Q: The target is the human pituitary adenylate cyclase-activating polypeptide type I receptor.

Target sequence: MGSMAHSDGIFKKEQAMCLEKIQRANELMGFNDSSPGCPGMWDNITCWKPAHVGEMVLVSCPELFRIFNPDQDMGVVSRNCTEDGWSEPFPHYFDACGFDEYESET

Starting nanobody binder, numbered sequentially: QVQLQESGGGLVEAGGSLRLSCLGSGLTSSFSIMGWFRQAPGKEREFVASINRGSGRTNYADSVKGRFTISRDNAKNTVYLQMSSLKPEDTAVYYCAGLLYFFLLVWGQGTQVTVSS

In silico complex, binder last:
């Protein structure tokens, strides 16, 4: 009976919740040629809500980053919605959230 | 499958030392940060120490600064906690944890450390 629970990793739960939120939010935004925007996005860390071109969205560092650095101040990461889509995160997650400084693979 | 295995726990007298080890298996080199946590009976789990994979930056809880040292051997995929000047208040189950990439938290099974006066 209790053996049905499994590798429901925090990642998969967060991803599923995000994808559902994004689907609902994108429907409400109604992006088109006259009102362009950036659709919501999951970047493997943060659930970014949809935005119109010209908006900046801010989020706090995820709880998982802070578990290993509880005394560190709360970090904030932003992205701009541009005509070409979402900008890169600023600052990068490792600078904002106190994680590793090594380069991510591309 | 990714796993963490702690070892080195046991009974030690106050003022003594222990070295805990945590071996990662089932992956090639992927924990971005690893650390140690502990939980005493009737208390919440608390952070003890952490070490970043790339930079090697360490963090310590105030209660253990100067007494505990975390270190890492990336070639062996192992992290260590050298505990010195142990106090009865350090008695707890010690858990190794690692953050795989940036989003998957993996825990070990825990190892008991008991410090007698």
């Amino acid at each position: 009976m209790g053996s049905m629970a499994h590798s429901d990793g925090i990642f998969k739960k967060e991803q599923a919740m995000c994808l559902e939120k994004i689907q609902r939010a994108n429907e409400l935004m109604g992006f088109n040629d006259s009102s362009p925007g950036c659709p919501g996005m999951w970047d493997n860390i943060t659930c970014w809500k949809p935005a119109h071109v010209g908006e900046m969205v801010l989020v706090s560092c995820p709880e998982l980053f802070r578990i290993f650095n509880p005394d560190q101040d709360m970090g904030v990461v932003s992205r701009n919605c541009t005509e070409d889509g979402w900008s890169e995160p600023f600052p990068h997650y490792f600078d904002a959230c106190g994680f590793d400084e090594y380069e991510s693979e591309t | 499958q990714v796993q963490l295995q702690e070892s080195g726990g046991g009974l030690v007298e106050a003022g003594g030392s222990l070295r805990l080890s945590c071996l990662g298996s089932g992956l090639t080199s992927s924990f971005s940060i690893m650390g140690w946590f502990r939980q005493a009976p009737g208390k919440e789990r608390e952070f003890v120490a952490s070490i970043n994979r790339g930079s090697g930056r360490t963090n310590y809880a105030d209660s253990v600064k100067g007494r505990f040292t975390i270190s890492r051997d990336n070639a062996k995929n192992t992290v260590y906690l050298q505990m010195s000047s142990l106090k009865p208040e350090d008695t707890a189950v010690y858990y190794c944890a690692g953050l795989l990439y940036f989003f998957l938290l993996v825990w070990g099974q825990g190892t008991q450390v008991t410090v007698s006066s």

A: All structures and outcomes here are model predictions, untested by experiment.

Q: Is the binder change F102I tolerated without loss of affinity?

A: No, predicted affinity falls. In CDR3, F102 rests against target I45, F65 and F99, while the isoleucine version has no reliable pose. Isoleucine may fit this hydrophobic patch less well, though the contacts don't show why. The starting design remains the parent, the best so far.

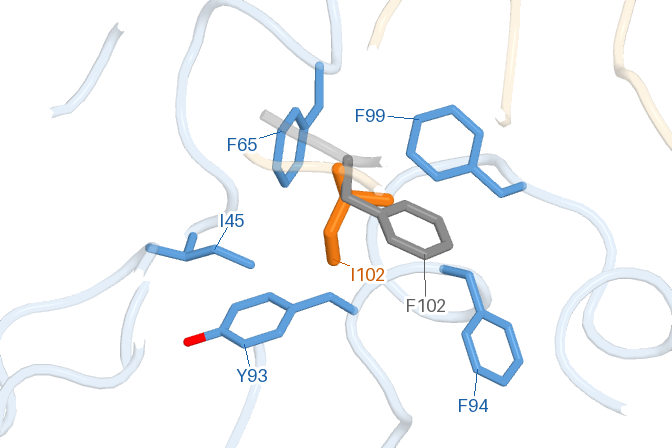
Binder F102I near target I45, F65 and F99, with the old side chain gray, the new one orange and target residues blue. Here and below, any dashes link polar atoms that lie close in one sampled model; the discussion ignores those that don't recur across predictions.

Q: True or false: S55K would boost the binder's affinity.

A: False; modelled affinity goes down. The backbone of S55, in CDR2, hydrogen-bonds to target D100. Lysine might seem a natural partner for aspartate, but the variant's placement is uncertain, so serine stays.

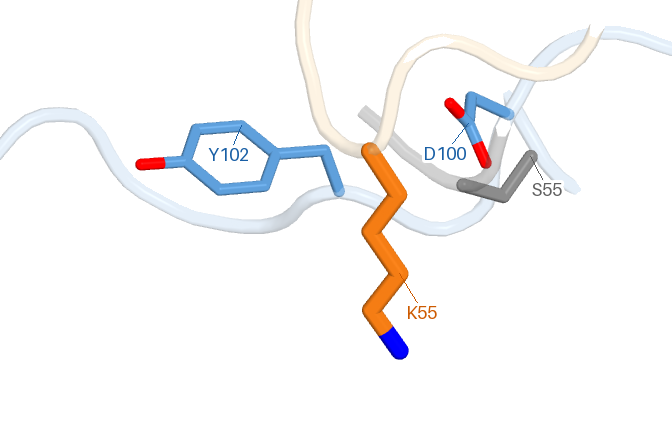
Binder S55K beside target D100 and Y102.

Q: Would you expect L105I to destabilise the complex?

A: No, it is predicted to stabilise it. This CDR3 residue keeps target L64 and F68 but lets go of I67. Elsewhere, binder Q1 picks up target M4, and binder F102 reaches target P62. The differently branched side chain may let the binder settle better overall. This becomes the parent.

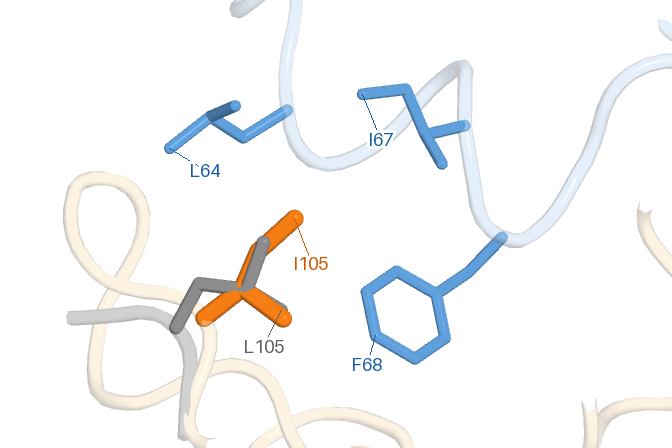
Binder L105I with target L64, I67 and F68, the old binder laid onto the new pose.

Q: How does F103M alter the way the binder recognises the target?

A: Recognition is predicted to worsen. The parent's F103, in CDR3, lies against target F11, E14 and W42, and no clear binding mode emerges with methionine. A flat, rigid ring probably suits those aromatic neighbours better than a flexible chain. F103 stays.

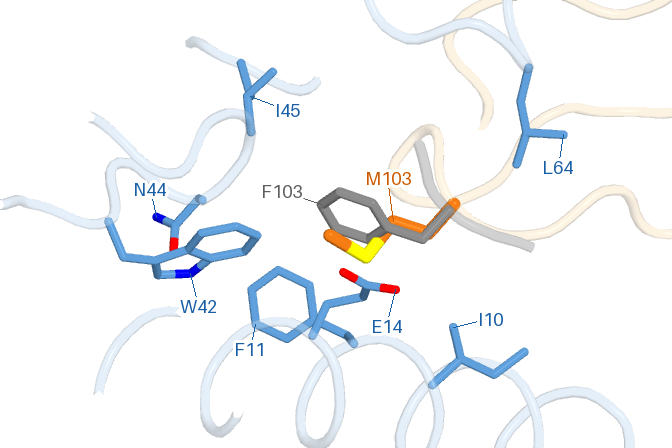
Binder F103M among target residues including F11, E14 and W42.

Q: Is the M34F+L104F version a better binder than the parent?

A: Yes, it is predicted to be better. Position 34, in CDR1, only grazes target F68 either way. In CDR3, F104 keeps leucine's contact with target I10 and adds A5, while binder R57 loses its hydrogen bond to the target's G98 backbone. The ring's wider reach could help, but neither change can be credited alone. Both carry forward.

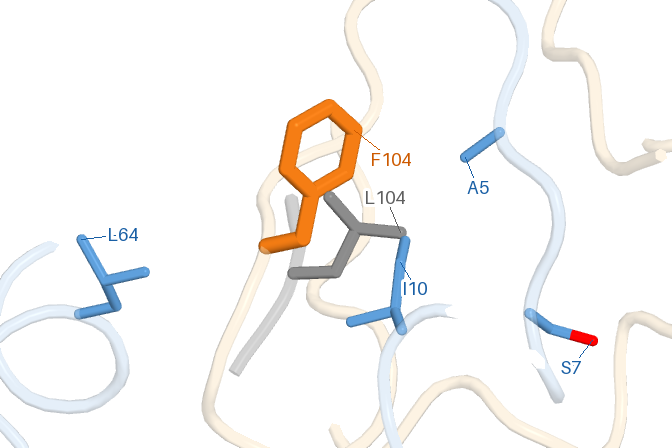
Binder L104F near target A5, S7 and I10.

Q: Does affinity hold up with G35P?

A: No, predicted affinity drops sharply. G35, at the end of CDR1, just brushes target F68, and the proline variant finds no dependable pose. Proline restricts the backbone and removes its amide hydrogen, which may disturb the fold beside F68. The parent stands.

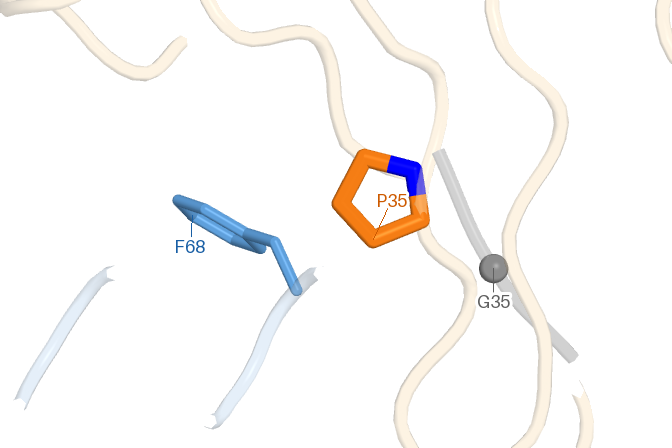
Binder G35P next to target F68.

Q: True or false: S55K would boost affinity in the current parent.

A: False; computed affinity falls again. Here S55 hydrogen-bonds to target D100 through both backbone and side chain. Lysine keeps only the backbone bond, suggesting that a short hydroxyl serves better than a long, positive side chain. Serine stays.

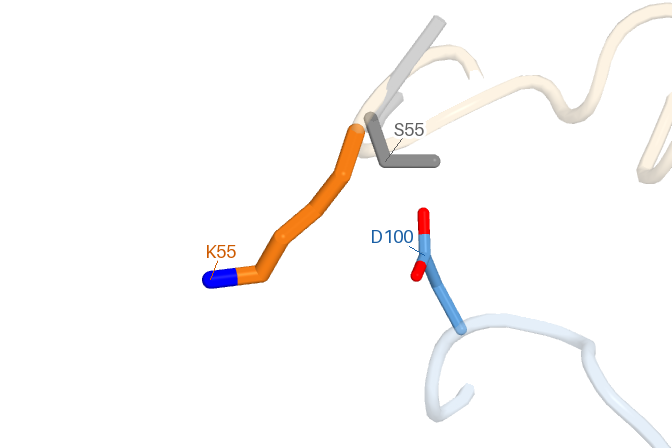
Binder S55K with target D100.

Q: Would L99I+F104H destabilise the complex?

A: Yes, the model expects severe destabilisation, with no settled pose. In the parent's CDR3, L99 nestles against target L64, F65 and F68, and F104 against target A5 and I10. Isoleucine reshapes one hydrophobic contact and histidine makes the other more polar; either could be responsible. Neither is kept.

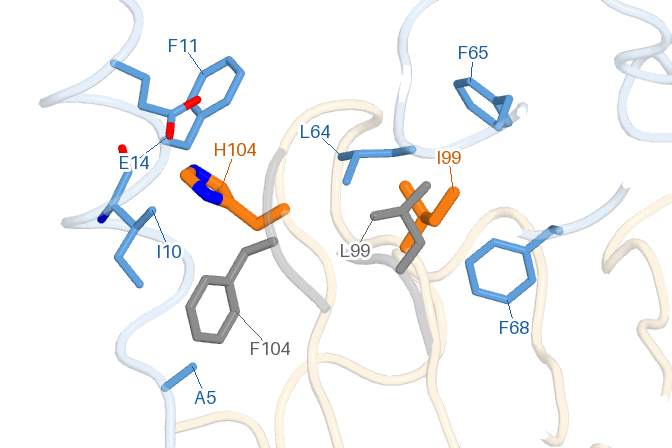
Binder L99I+F104H with target residues including A5, I10, L64, F65 and F68.

Q: What does F102V do to recognition?

A: Predicted recognition improves. Valine keeps target P62 and F99 but gives up I45 and F65, while binder Y101 now meets target Y102. A smaller residue may give the neighbouring loop room to settle. That isoleucine fared worse is not explained by the contacts, though it is larger and sat in a different parent. V102 carries forward.

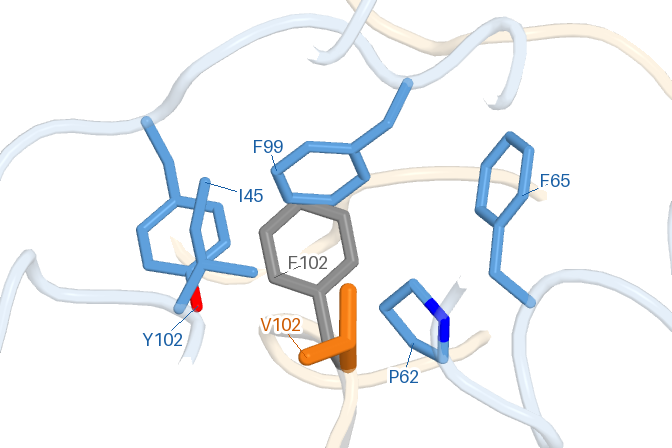
Binder F102V near target I45, P62, F65, F99 and Y102.

Q: Does L100Q make a better binder than the parent?

A: No, they are predicted to be on par. In CDR3, leucine touches target S7, and glutamine touches both S7 and I10. The position seems to accept polar and hydrophobic side chains alike, and the extra contact brings no clear benefit. L100 stays.

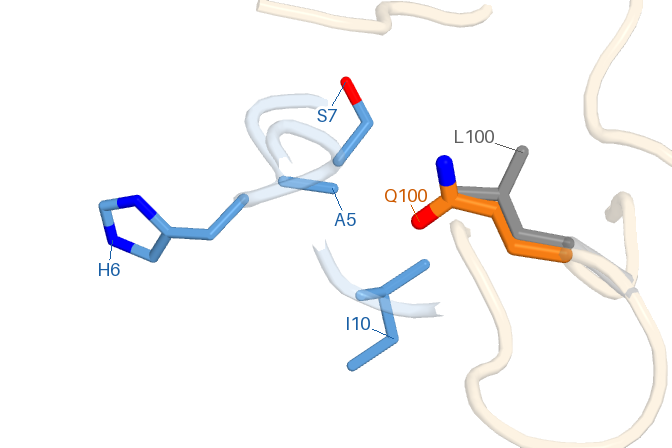
Binder L100Q near target S7 and I10.

Q: Is R57T tolerated without loss of affinity?

A: Yes, with predicted affinity about unchanged. R57, in CDR2, now only skims target Q72 and G98, and threonine makes no lasting contact. There appears to be little to lose here. The parent keeps arginine.

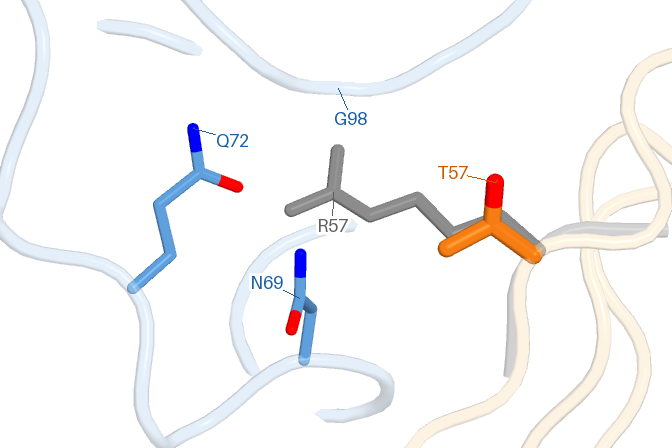
Binder R57T near target N69, Q72 and G98.

Q: True or false: N52D would raise affinity.

A: False; modelled affinity falls steeply. N52, in CDR2, hydrogen-bonds to the target's G98 backbone, whereas aspartate merely brushes target F65, F94 and G98. Binder G54 and S55 also lose hydrogen bonds to target D100, although binder I105 gains target I67. Aspartate lacks asparagine's side-chain donor and brings negative charge near D100, which plausibly dislodges the loop. N52 stays.

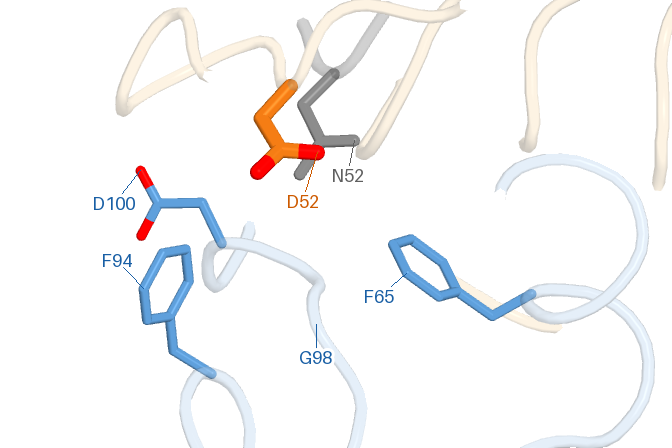
Binder N52D with target F65, F94, G98 and D100.

Q: Would you expect A97F+V106H to destabilise the complex?

A: Yes, heavily, according to the prediction. In CDR3, little A97 sits against target F68, while V106 hardly reaches target S3 and A5. The variant cannot be placed with confidence. A ring at 97 may crowd F68, but the histidine could also contribute. Both are dropped.

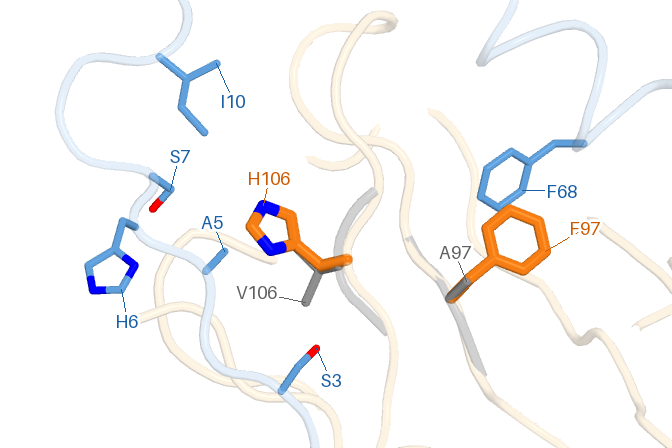
Binder A97F+V106H near target S3, A5 and F68, the variant laid onto the earlier design's pose.

Q: How does S50F+L99F affect recognition?

A: Predicted recognition is far worse, and the pose becomes uncertain. S50, in CDR2, touches target F68 and hydrogen-bonds to its backbone; L99 meets the same residue along with target L64 and F65. The rings remove that hydroxyl and may overfill the space around F68, though their effects can't be separated. The parent stands.

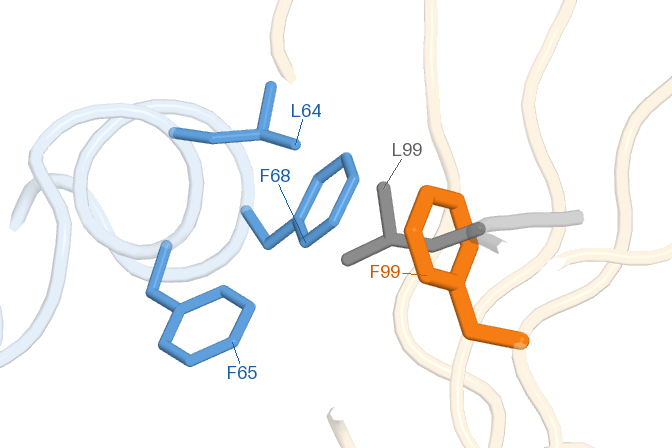
Binder L99F with target L64, F65 and F68.

Q: Is R53D+V102P a better binder than the parent?

A: No, it is predicted to be much poorer, with no trustworthy pose. R53, in CDR2, lightly touches target D100, and V102 rests on target P62 and F99. Aspartate could repel D100, proline could distort CDR3, or both. Neither is kept.

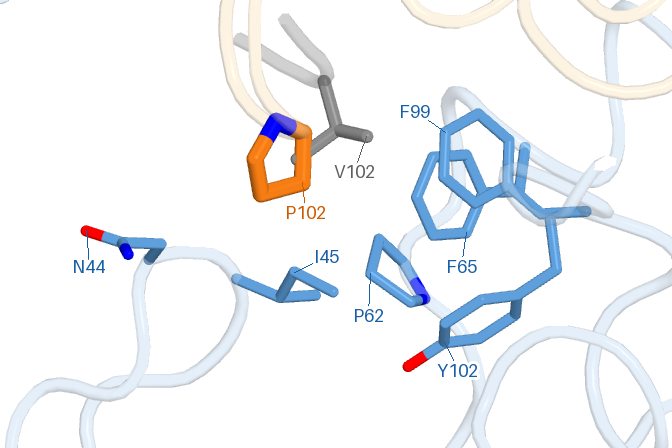
Binder V102P near target P62, F65 and F99.

Q: Is S32I tolerated without loss of affinity?

A: Yes, and predicted affinity even improves. In CDR1, serine scarcely reaches target F65 and D100, whereas isoleucine packs against target F65, F99 and Y102. A hydrophobic side chain probably fills space among these rings that serine leaves open. This becomes the parent.

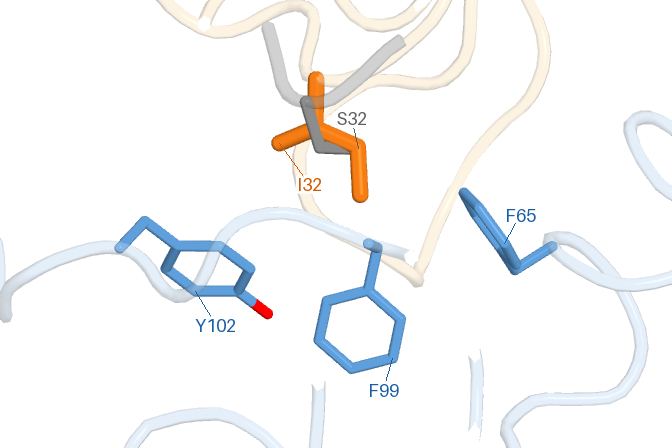
Binder S32I with target F65, F99 and Y102.

Q: True or false: G35P+Y101R would boost affinity.

A: False; computed affinity plunges, and no clear pose remains. G35 borders target F68, while Y101, in CDR3, lies against target F11, Y102 and E105 and hydrogen-bonds to E105. Arginine would give up that aromatic packing, but G35P was already very damaging alone, so arginine's own effect is unknown. Both are dropped.

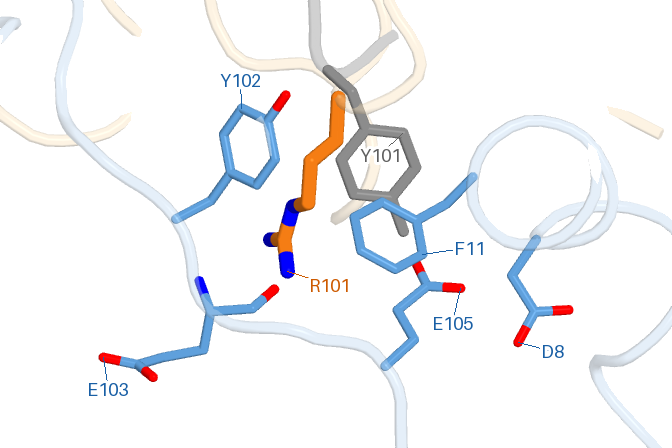
Binder Y101R near target F11, Y102 and E105, the variant laid onto the earlier design's pose.

Q: Would A97Y destabilise the complex?

A: Yes, the predicted loss of stability is large. Alanine fits against target F68, and tyrosine leaves the binder without a convincing pose. This echoes the pair containing A97F and suggests there is no room for a ring. A97 stays.

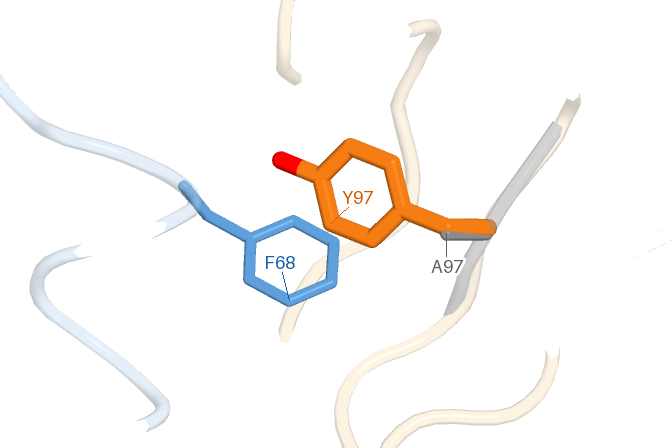
Binder A97Y beside target F68, the variant laid onto the earlier design's pose.

Q: Which design is best overall?

A: The one carrying S32I+M34F+F102V+L104F+L105I. It is predicted to bind far better than the start, with a confidently modelled interface.

Final sequence: QVQLQESGGGLVEAGGSLRLSCLGSGLTSSFIIFGWFRQAPGKEREFVASINRGSGRTNYADSVKGRFTISRDNAKNTVYLQMSSLKPEDTAVYYCAGLLYVFFIVWGQGTQVTVSS

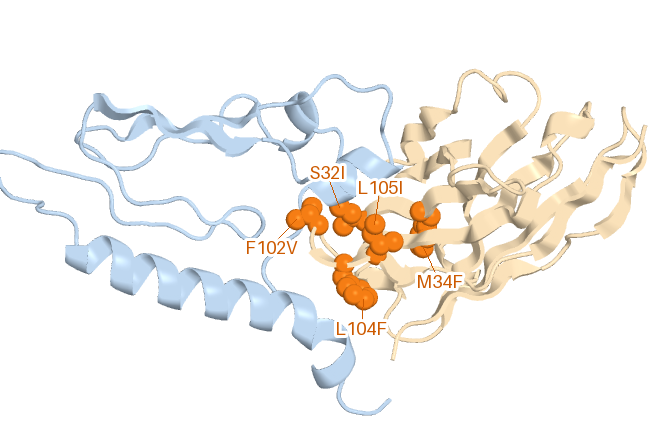
The final complex, target pale blue and binder pale orange, with side chains that differ from the start as orange spheres.

Q: What does this target want from a binder?

A: The predictions favor a snug, largely hydrophobic pocket around target F68. Binder I33, framework F37 and F47, L99 and I105 line it, with small residues at 35, 50 and 97.

Nearby, they favor isoleucine at binder 32 against target F65, F99 and Y102, and compact valine at binder 102 against target P62 and F99. Binder aromatics extend the interface: Y101 at target F11, Y102 and E105, F103 at target I10, E14 and W42, and F104 at target I10, although only the ring at 103 is compared in isolation.

The favored polar contacts come from neutral CDR2 residues: S50 and N52 bond to the backbone of target F68 and G98 respectively, G54 and S55 to target D100, and N59 to target N69. Binder positions 57 and 100 appear more forgiving.

The predictions argue against proline at binder 35, a ring at 97, aspartate at 52, lysine at 55 and methionine at 103. Isoleucine at 102 also fares poorly in the starting design, and replacing L99 is suspect, though that evidence comes only from paired changes.